The target was a DUF493 domain-containing protein from Bacteroidota.

Target sequence: MEPSQFRDLLNENNAWPSVYMFKFICPSDASTIAEVKGLFQGEISDLVMRDSSNGNYVSITIKTRVHDAGEVITYYEKASHIKGLMAL

Starting antibody Fv, numbered sequentially along each chain: VH: QVQLVQSGAEVKKPGASVKVSCKASGYVFFLGAIHWVRQAPGQGLEWMGWISPLNGYTNYTQMFQGRVTMTRDTSISTAYMEVSRLRSDDTAVYYCARHNEGLDRFFVLAVWGKGTTVTVSS VL: QSALTQPPSASGSPGQSVTISCTGTSSDVGLYDDVSWYQQHPGKAPKLMIYEVSIRPSGVPDRFSGSKSGNTASLTVSGLQAEDEADYYCSSDAEDFTLVFGGGTKLTVL

Predicted starting complex, target first:
Amino acid sequence: MEPSQFRDLLNENNAWPSVYMFKFICPSDASTIAEVKGLFQGEISDLVMRDSSNGNYVSITIKTRVHDAGEVITYYEKASHIKGLMAL
Amino acid sequence: QVQLVQSGAEVKKPGASVKVSCKASGYVFFLGAIHWVRQAPGQGLEWMGWISPLNGYTNYTQMFQGRVTMTRDTSISTAYMEVSRLRSDDTAVYYCARHNEGLDRFFVLAVWGKGTTVTVSS
Amino acid sequence: QSALTQPPSASGSPGQSVTISCTGTSSDVGLYDDVSWYQQHPGKAPKLMIYEVSIRPSGVPDRFSGSKSGNTASLTVSGLQAEDEADYYCSSDAEDFTLVFGGGTKLTVL
């Protein structure tokens, strides 16, 4: 999906500012989990973590206030540099 | 509607390589993962691995012994699966698959491509 | 990773019920509630019928049901119809964030 298409989709489905929900899956590794949390620098309004059944992966749900679609896109761009991270 | 459109049938000789494409539409491509599954004639489904389009991270089955490479091009919403050093027993239909937007489970393969037939013969 | 064990064939008459088993280990079927079932007609891609052991996606008839006990999952097709004649595969999450399929069951409607 082109970046402009994703921006349009975000604007069509959200009124800004709003609380946006990010969902990630990553290795159950303290360093990786800390990198994910660090993307948000204390802006987190809600955080839920659940281990995978075998404990090798963790799902991380983060709710944070965002001011526009560009901020959402920037979070995903930053997340893409985290090794082993998947976004849902 | 989420759709996965795969490249056409391939005929290859032993020792060659094949690269199958899977173009995704109807969802945000970098979310989730694309799984690859193959099925030899008259045989069952065999999971090969997945790729995360967000960053290109992969997880493969051990059986392919470094012969499989999965990649993606996010600019055209396309995943790729390449098998090198082809053998006759690599003859199969190769599927790409993923979860649907309403199913929040990584290994629940709700959407499938139609499959790409790869025939390896001398 | 070994395939999950399914009977190679199953059969029933129209209107009857048939149950297909899927046996794994304590490391896959027995560990997680992440068993799925797929239906495949000849020449077609698989179709998801059941996920999370017993949940039907939208559009799948309620005559398809799933359950699990220990290391064995089961798919039950009640009120058997001719179009149910197909191959059926179970799948389970396995160690190291991988997926394993069963060997498949050919269901024949007599």

Every structure and every effect on binding described here was predicted by computer, not measured.

Trial 1 made the heavy-chain replacements Y27F and L31Y. Y27 had only grazed target M1, while L31 lay against target Y76, A87 and L88. The resulting complex was likely looser than with the starting design, which remained the current lead. Tyrosine reached the same neighbors as leucine, so I suspect its rigid ring fitted less comfortably, though Y27F may have contributed.

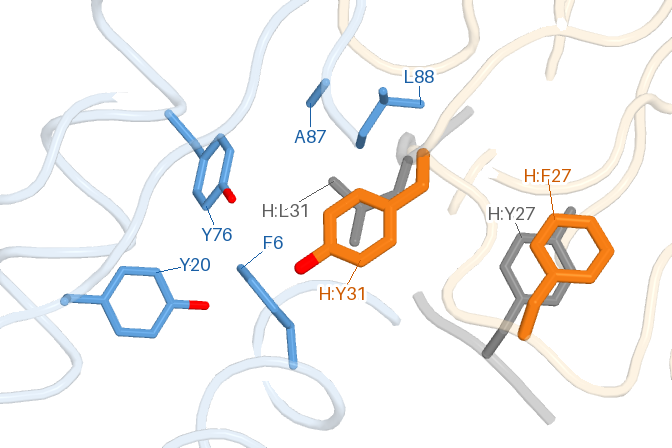
Heavy-chain L31Y and Y27F, with old side chains gray, new ones orange, and target F6, Y20, Y76, A87 and L88 blue. Throughout, dashed lines are the polar contacts of just the one model drawn; the text counts only contacts that most of the models share.

Trial 2 paired heavy-chain L31I with N55R. In CDR-H2, N55 had touched target S80 and hydrogen-bonded to the backbone of I82 and L85. My guess from the prediction was that the pair greatly weakened binding. No reliable binding geometry emerged. Arginine may have been too long for those backbone bonds, or isoleucine's branching awkward at 31.

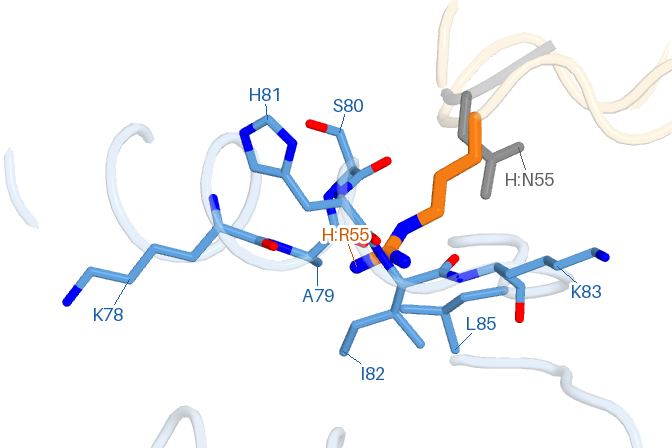
Heavy-chain N55R, overlaid on the earlier design's pose, near target S80, I82 and L85.

Trial 3 tried heavy-chain L31H, again facing target Y76, A87 and L88, with heavy-chain D104S, where aspartate had no lasting partner. Predicted binding deteriorated sharply versus the current lead. The antibody could not be placed with confidence, perhaps because polar histidine suited that hydrophobic patch poorly.

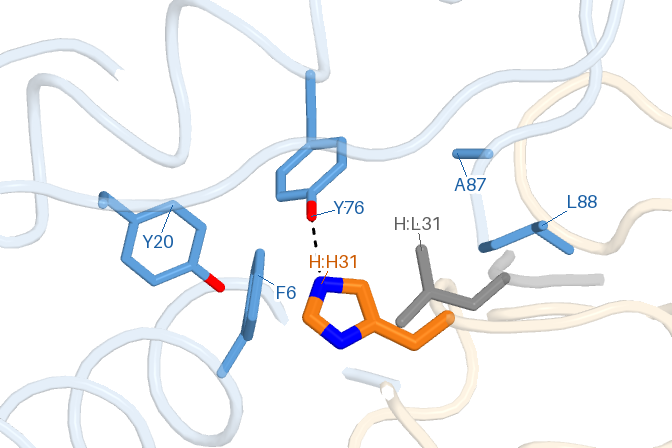
Heavy-chain L31H beside target F6, Y76, A87 and L88.

Trial 4 combined heavy-chain G32R with light-chain D34L. The glycine had shared a backbone-to-backbone hydrogen bond with target A87; the aspartate had no consistent contact. This complex was likely looser than with the current lead. Arginine reached target L88 and leucine target S53, but the backbone bond vanished, as did heavy-chain L31's contact with A87. Having no side chain probably let glycine bring the backbones together.

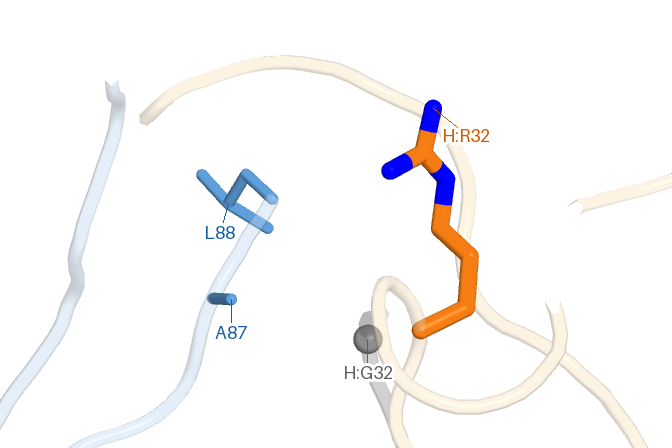
Heavy-chain G32R beside target A87 and L88.

Trial 5 introduced heavy-chain Y27I and F30W. Y27 had skimmed target M1, and F30 had rested against target F6 and Y76. I expected from the modelling that these weakened binding considerably. Both new residues kept the old partners, although light-chain Y32 lost target S53. The contacts hardly explained so large a drop; tryptophan may have been oversized, or Y27 may have supported the loop.

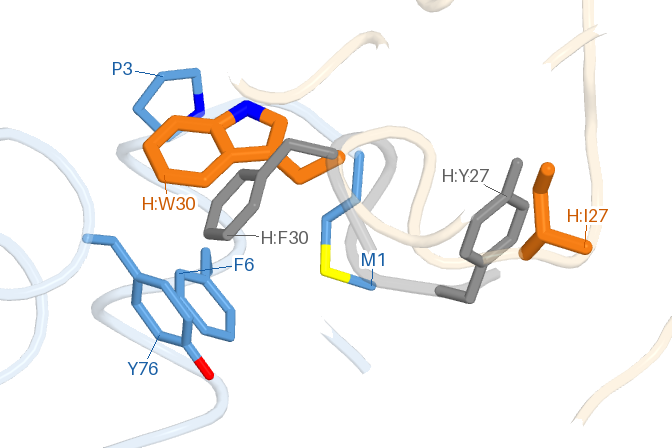
Heavy-chain F30W and Y27I with target M1, P3, F6 and Y76.

Trial 6 made heavy-chain L31M, in the same patch around target Y76, and light-chain E95K, where glutamate had brushed target N54. Computed binding improved, and this design became the current lead. Methionine retained leucine's partners and added target F6, while lysine merely grazed target N56. A flexible, unbranched hydrophobic side chain plausibly settled better into the patch, but neither replacement was tested alone.

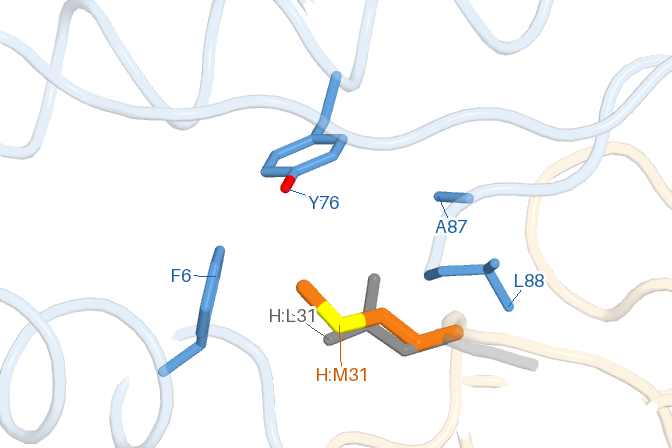
Heavy-chain L31M among target F6, Y76, A87 and L88.

Trial 7 tested light-chain Y32V and D93E. Y32 had leaned on target S53 and N54, and D93 had lightly touched target N54 and Y57. The complex was likely no different in strength from the current lead, which was kept. Valine made no lasting contact and glutamate only skirted target S52, S53 and N54, suggesting that the tyrosine's packing contributed little.

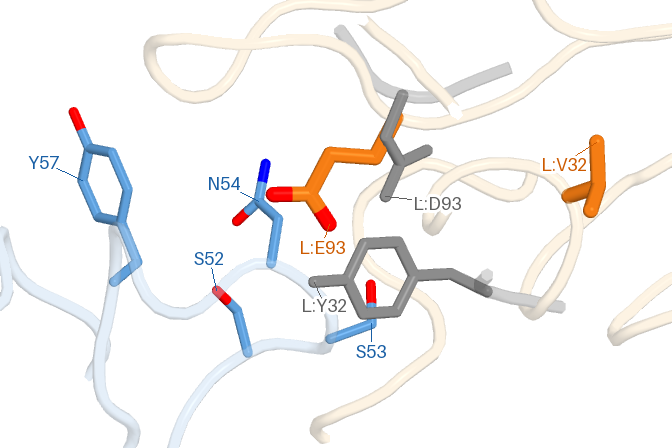
Light-chain D93E and Y32V near target S52, S53, N54 and Y57.

Trial 8 joined heavy-chain S52N to light-chain F97M. Both old residues had contacted target M86, and F97 also met target I25 and Y57. My reading of the prediction was that binding strengthened, and both were carried forward. Asparagine kept M86 and hydrogen-bonded to the backbone of target L85, a bond heavy-chain N55 gave up. Methionine lay against target P27 and Y57, while heavy-chain A33 and F107 picked up target M86 and Y57, respectively. The benefit may have come from this wider repacking.

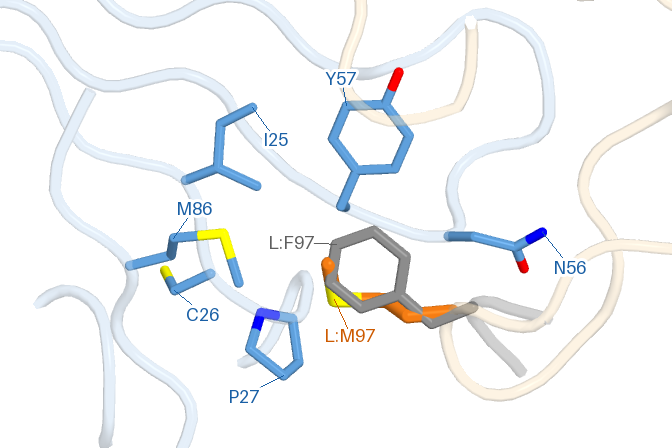
Light-chain F97M with target I25, P27, Y57 and M86.

Trial 9 made heavy-chain M31L and light-chain K95N. In the current lead, M31 contacted target Y76, A87 and L88, and K95 just reached target N56. Predicted binding deteriorated. Leucine kept those partners and asparagine hydrogen-bonded to target N54, while contacts elsewhere came and went. This fitted a preference for methionine at heavy-chain 31, but the same two positions had again changed together.

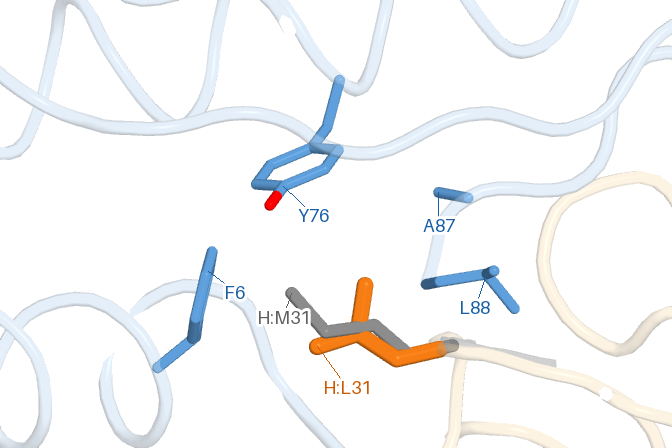
Heavy-chain M31L among target F6, Y76, A87 and L88.

Trial 10 combined heavy-chain D104S with light-chain D34G. By now D104 formed a salt bridge with target R50, whereas D34 only skimmed target S53 and Y57. The complex was likely much looser than with the current lead. Neither new residue engaged the target steadily, and heavy-chain F106 and F107 lost target M86 and Y57, respectively, with F107 shifting to M86. Losing the charge pair, or loosening CDR-L1 with glycine, could have unsettled CDR-H3.

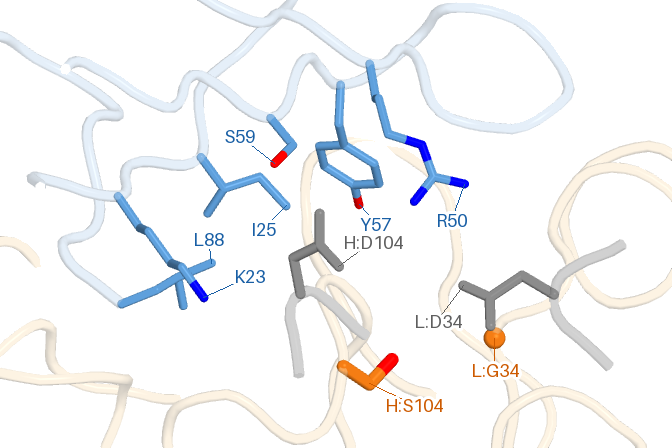
Heavy-chain D104S and light-chain D34G near target K23, I25, R50 and Y57.

Trial 11 introduced light-chain Y32S and D33S. Y32 had sat against target S53 and N54, and D33 had touched S53 and hydrogen-bonded to it through its own backbone. My guess was that binding was unchanged, as computed, and the current lead stayed. Light-chain S32 made only glancing contact, while S33 kept the backbone bond and added a side-chain bond to target S53. The tyrosine ring again looked dispensable.

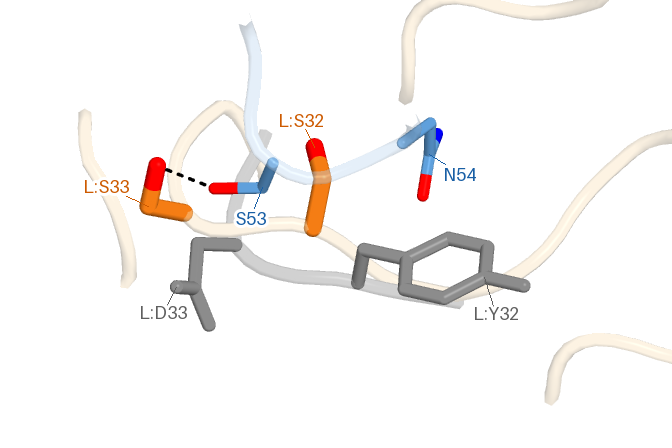
Light-chain Y32S and D33S beside target S53 and N54.

Trial 12 made heavy-chain F30D and M31T, at residues that together covered target F6, Y76, A87 and L88. Modelled binding fell steeply versus the current lead, and no trustworthy arrangement of the complex was found. A carboxylate and a short polar side chain were probably poor cover for this hydrophobic surface.

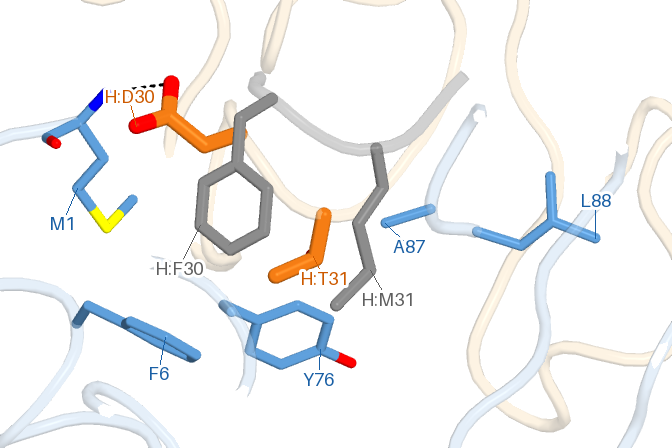
Heavy-chain M31T and F30D with target F6, Y76, A87 and L88.

Trial 13 paired heavy-chain Y57E with light-chain D33N. The tyrosine had lain along target K83, and the aspartate had its backbone bond to target S53. This complex was likely tighter, and the design became the current lead. Glutamate stayed against K83 and hydrogen-bonded to the backbone of target G84. Asparagine still touched S53, and its backbone and that of light-chain D34 now bonded to target N54. Either set of bonds could have helped, as could an acid near lysine, though no salt bridge appeared there.

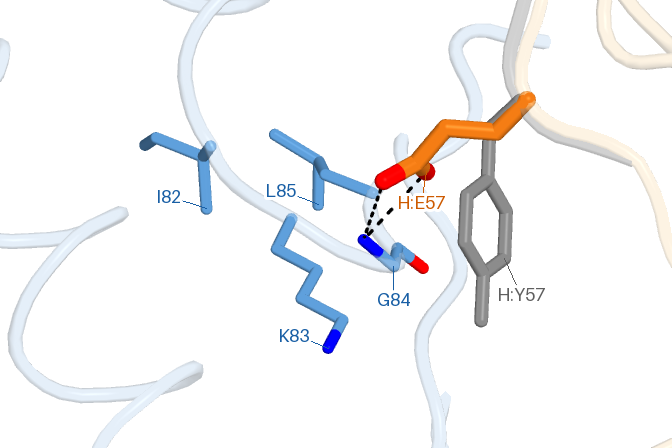
Heavy-chain Y57E beside target I82, K83, G84 and L85.

Trial 14 tried heavy-chain E57I and light-chain D34Q. E57 had engaged target K83 and G84, and the D34 backbone had held target N54. I took the prediction to mean much weaker binding. Isoleucine found no stable partner. Glutamine bonded to N54, but light-chain N33 and S92 lost their bonds to it. Isoleucine's lack of a polar group and the disturbed network around N54 were both plausible causes.

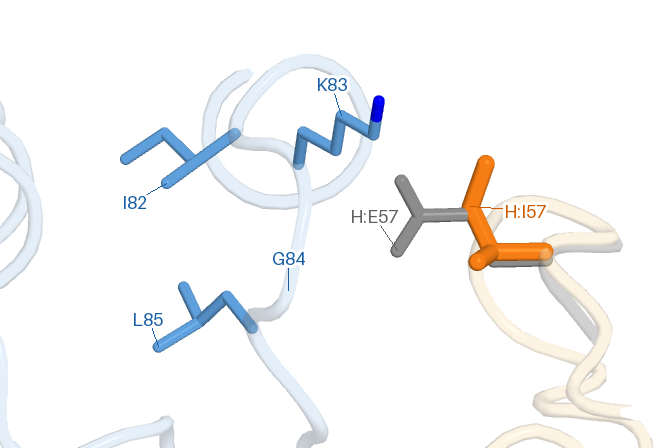
Heavy-chain E57I beside target I82, K83, G84 and L85.

Trial 15 combined heavy-chain F29Y with light-chain D93T. F29 had scarcely reached target M1, whereas D93 now nestled against target N54 and hydrogen-bonded to both N54 and N56. Predicted binding deteriorated greatly versus the current lead. Tyrosine remained peripheral and threonine bonded only to N54. The light-chain N33 and D34 backbones released N54, and heavy-chain F30 lost target A87. Aspartate may have organized that polar network, although F29Y could also have shifted CDR-H1.

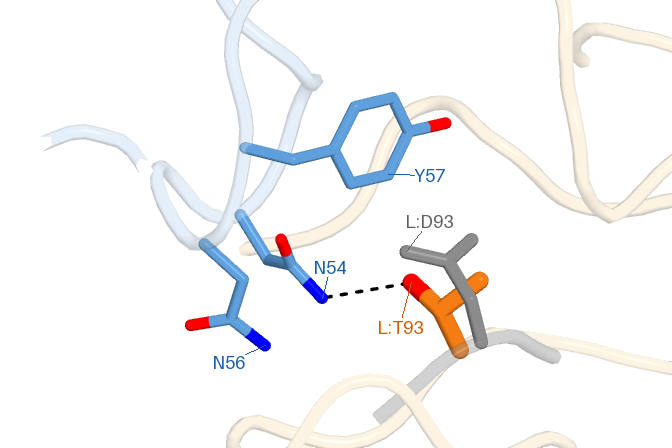
Light-chain D93T near target N54, N56 and Y57.

The best design overall came from trial 13 and was predicted to bind far better than the start. It carried heavy-chain L31M, S52N and Y57E with light-chain D33N, E95K and F97M.

Final sequence: VH: QVQLVQSGAEVKKPGASVKVSCKASGYVFFMGAIHWVRQAPGQGLEWMGWINPLNGETNYTQMFQGRVTMTRDTSISTAYMEVSRLRSDDTAVYYCARHNEGLDRFFVLAVWGKGTTVTVSS VL: QSALTQPPSASGSPGQSVTISCTGTSSDVGLYNDVSWYQQHPGKAPKLMIYEVSIRPSGVPDRFSGSKSGNTASLTVSGLQAEDEADYYCSSDAKDMTLVFGGGTKLTVL

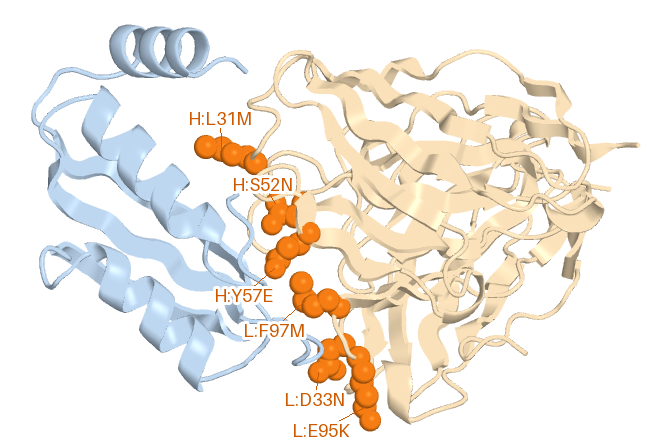
The whole final complex, with the target pale blue, the binder pale orange and side chains that differ from the start as orange spheres.

Replacements always came in pairs, so individual preferences remained inferences. The predictions favored hydrophobic cover for target F6, Y76, A87 and L88, supplied by phenylalanine at heavy-chain 30 and methionine at 31, with glycine at 32 allowing the backbone bond. Heavy-chain A33, W50 and F106 surrounded target M86, while light-chain M97 and heavy-chain F107 covered target Y57.

Elsewhere they favored well-placed polar groups: heavy-chain N52 and E57 for the backbone of target L85 and G84, and an acid at heavy-chain 104, which paired with target K23 in the final complex. Target N54 and N56 were served by light-chain S92, D93 and the CDR-L1 backbone, with light-chain 32 tolerating smaller side chains. The predictions disfavored designs with polar, aromatic or beta-branched residues at heavy-chain 31, tryptophan or aspartate at 30, or arginine at 32 or 55, along with those that replaced light-chain D34 or heavy-chain D104 or thinned the hydrogen bonds around target N54.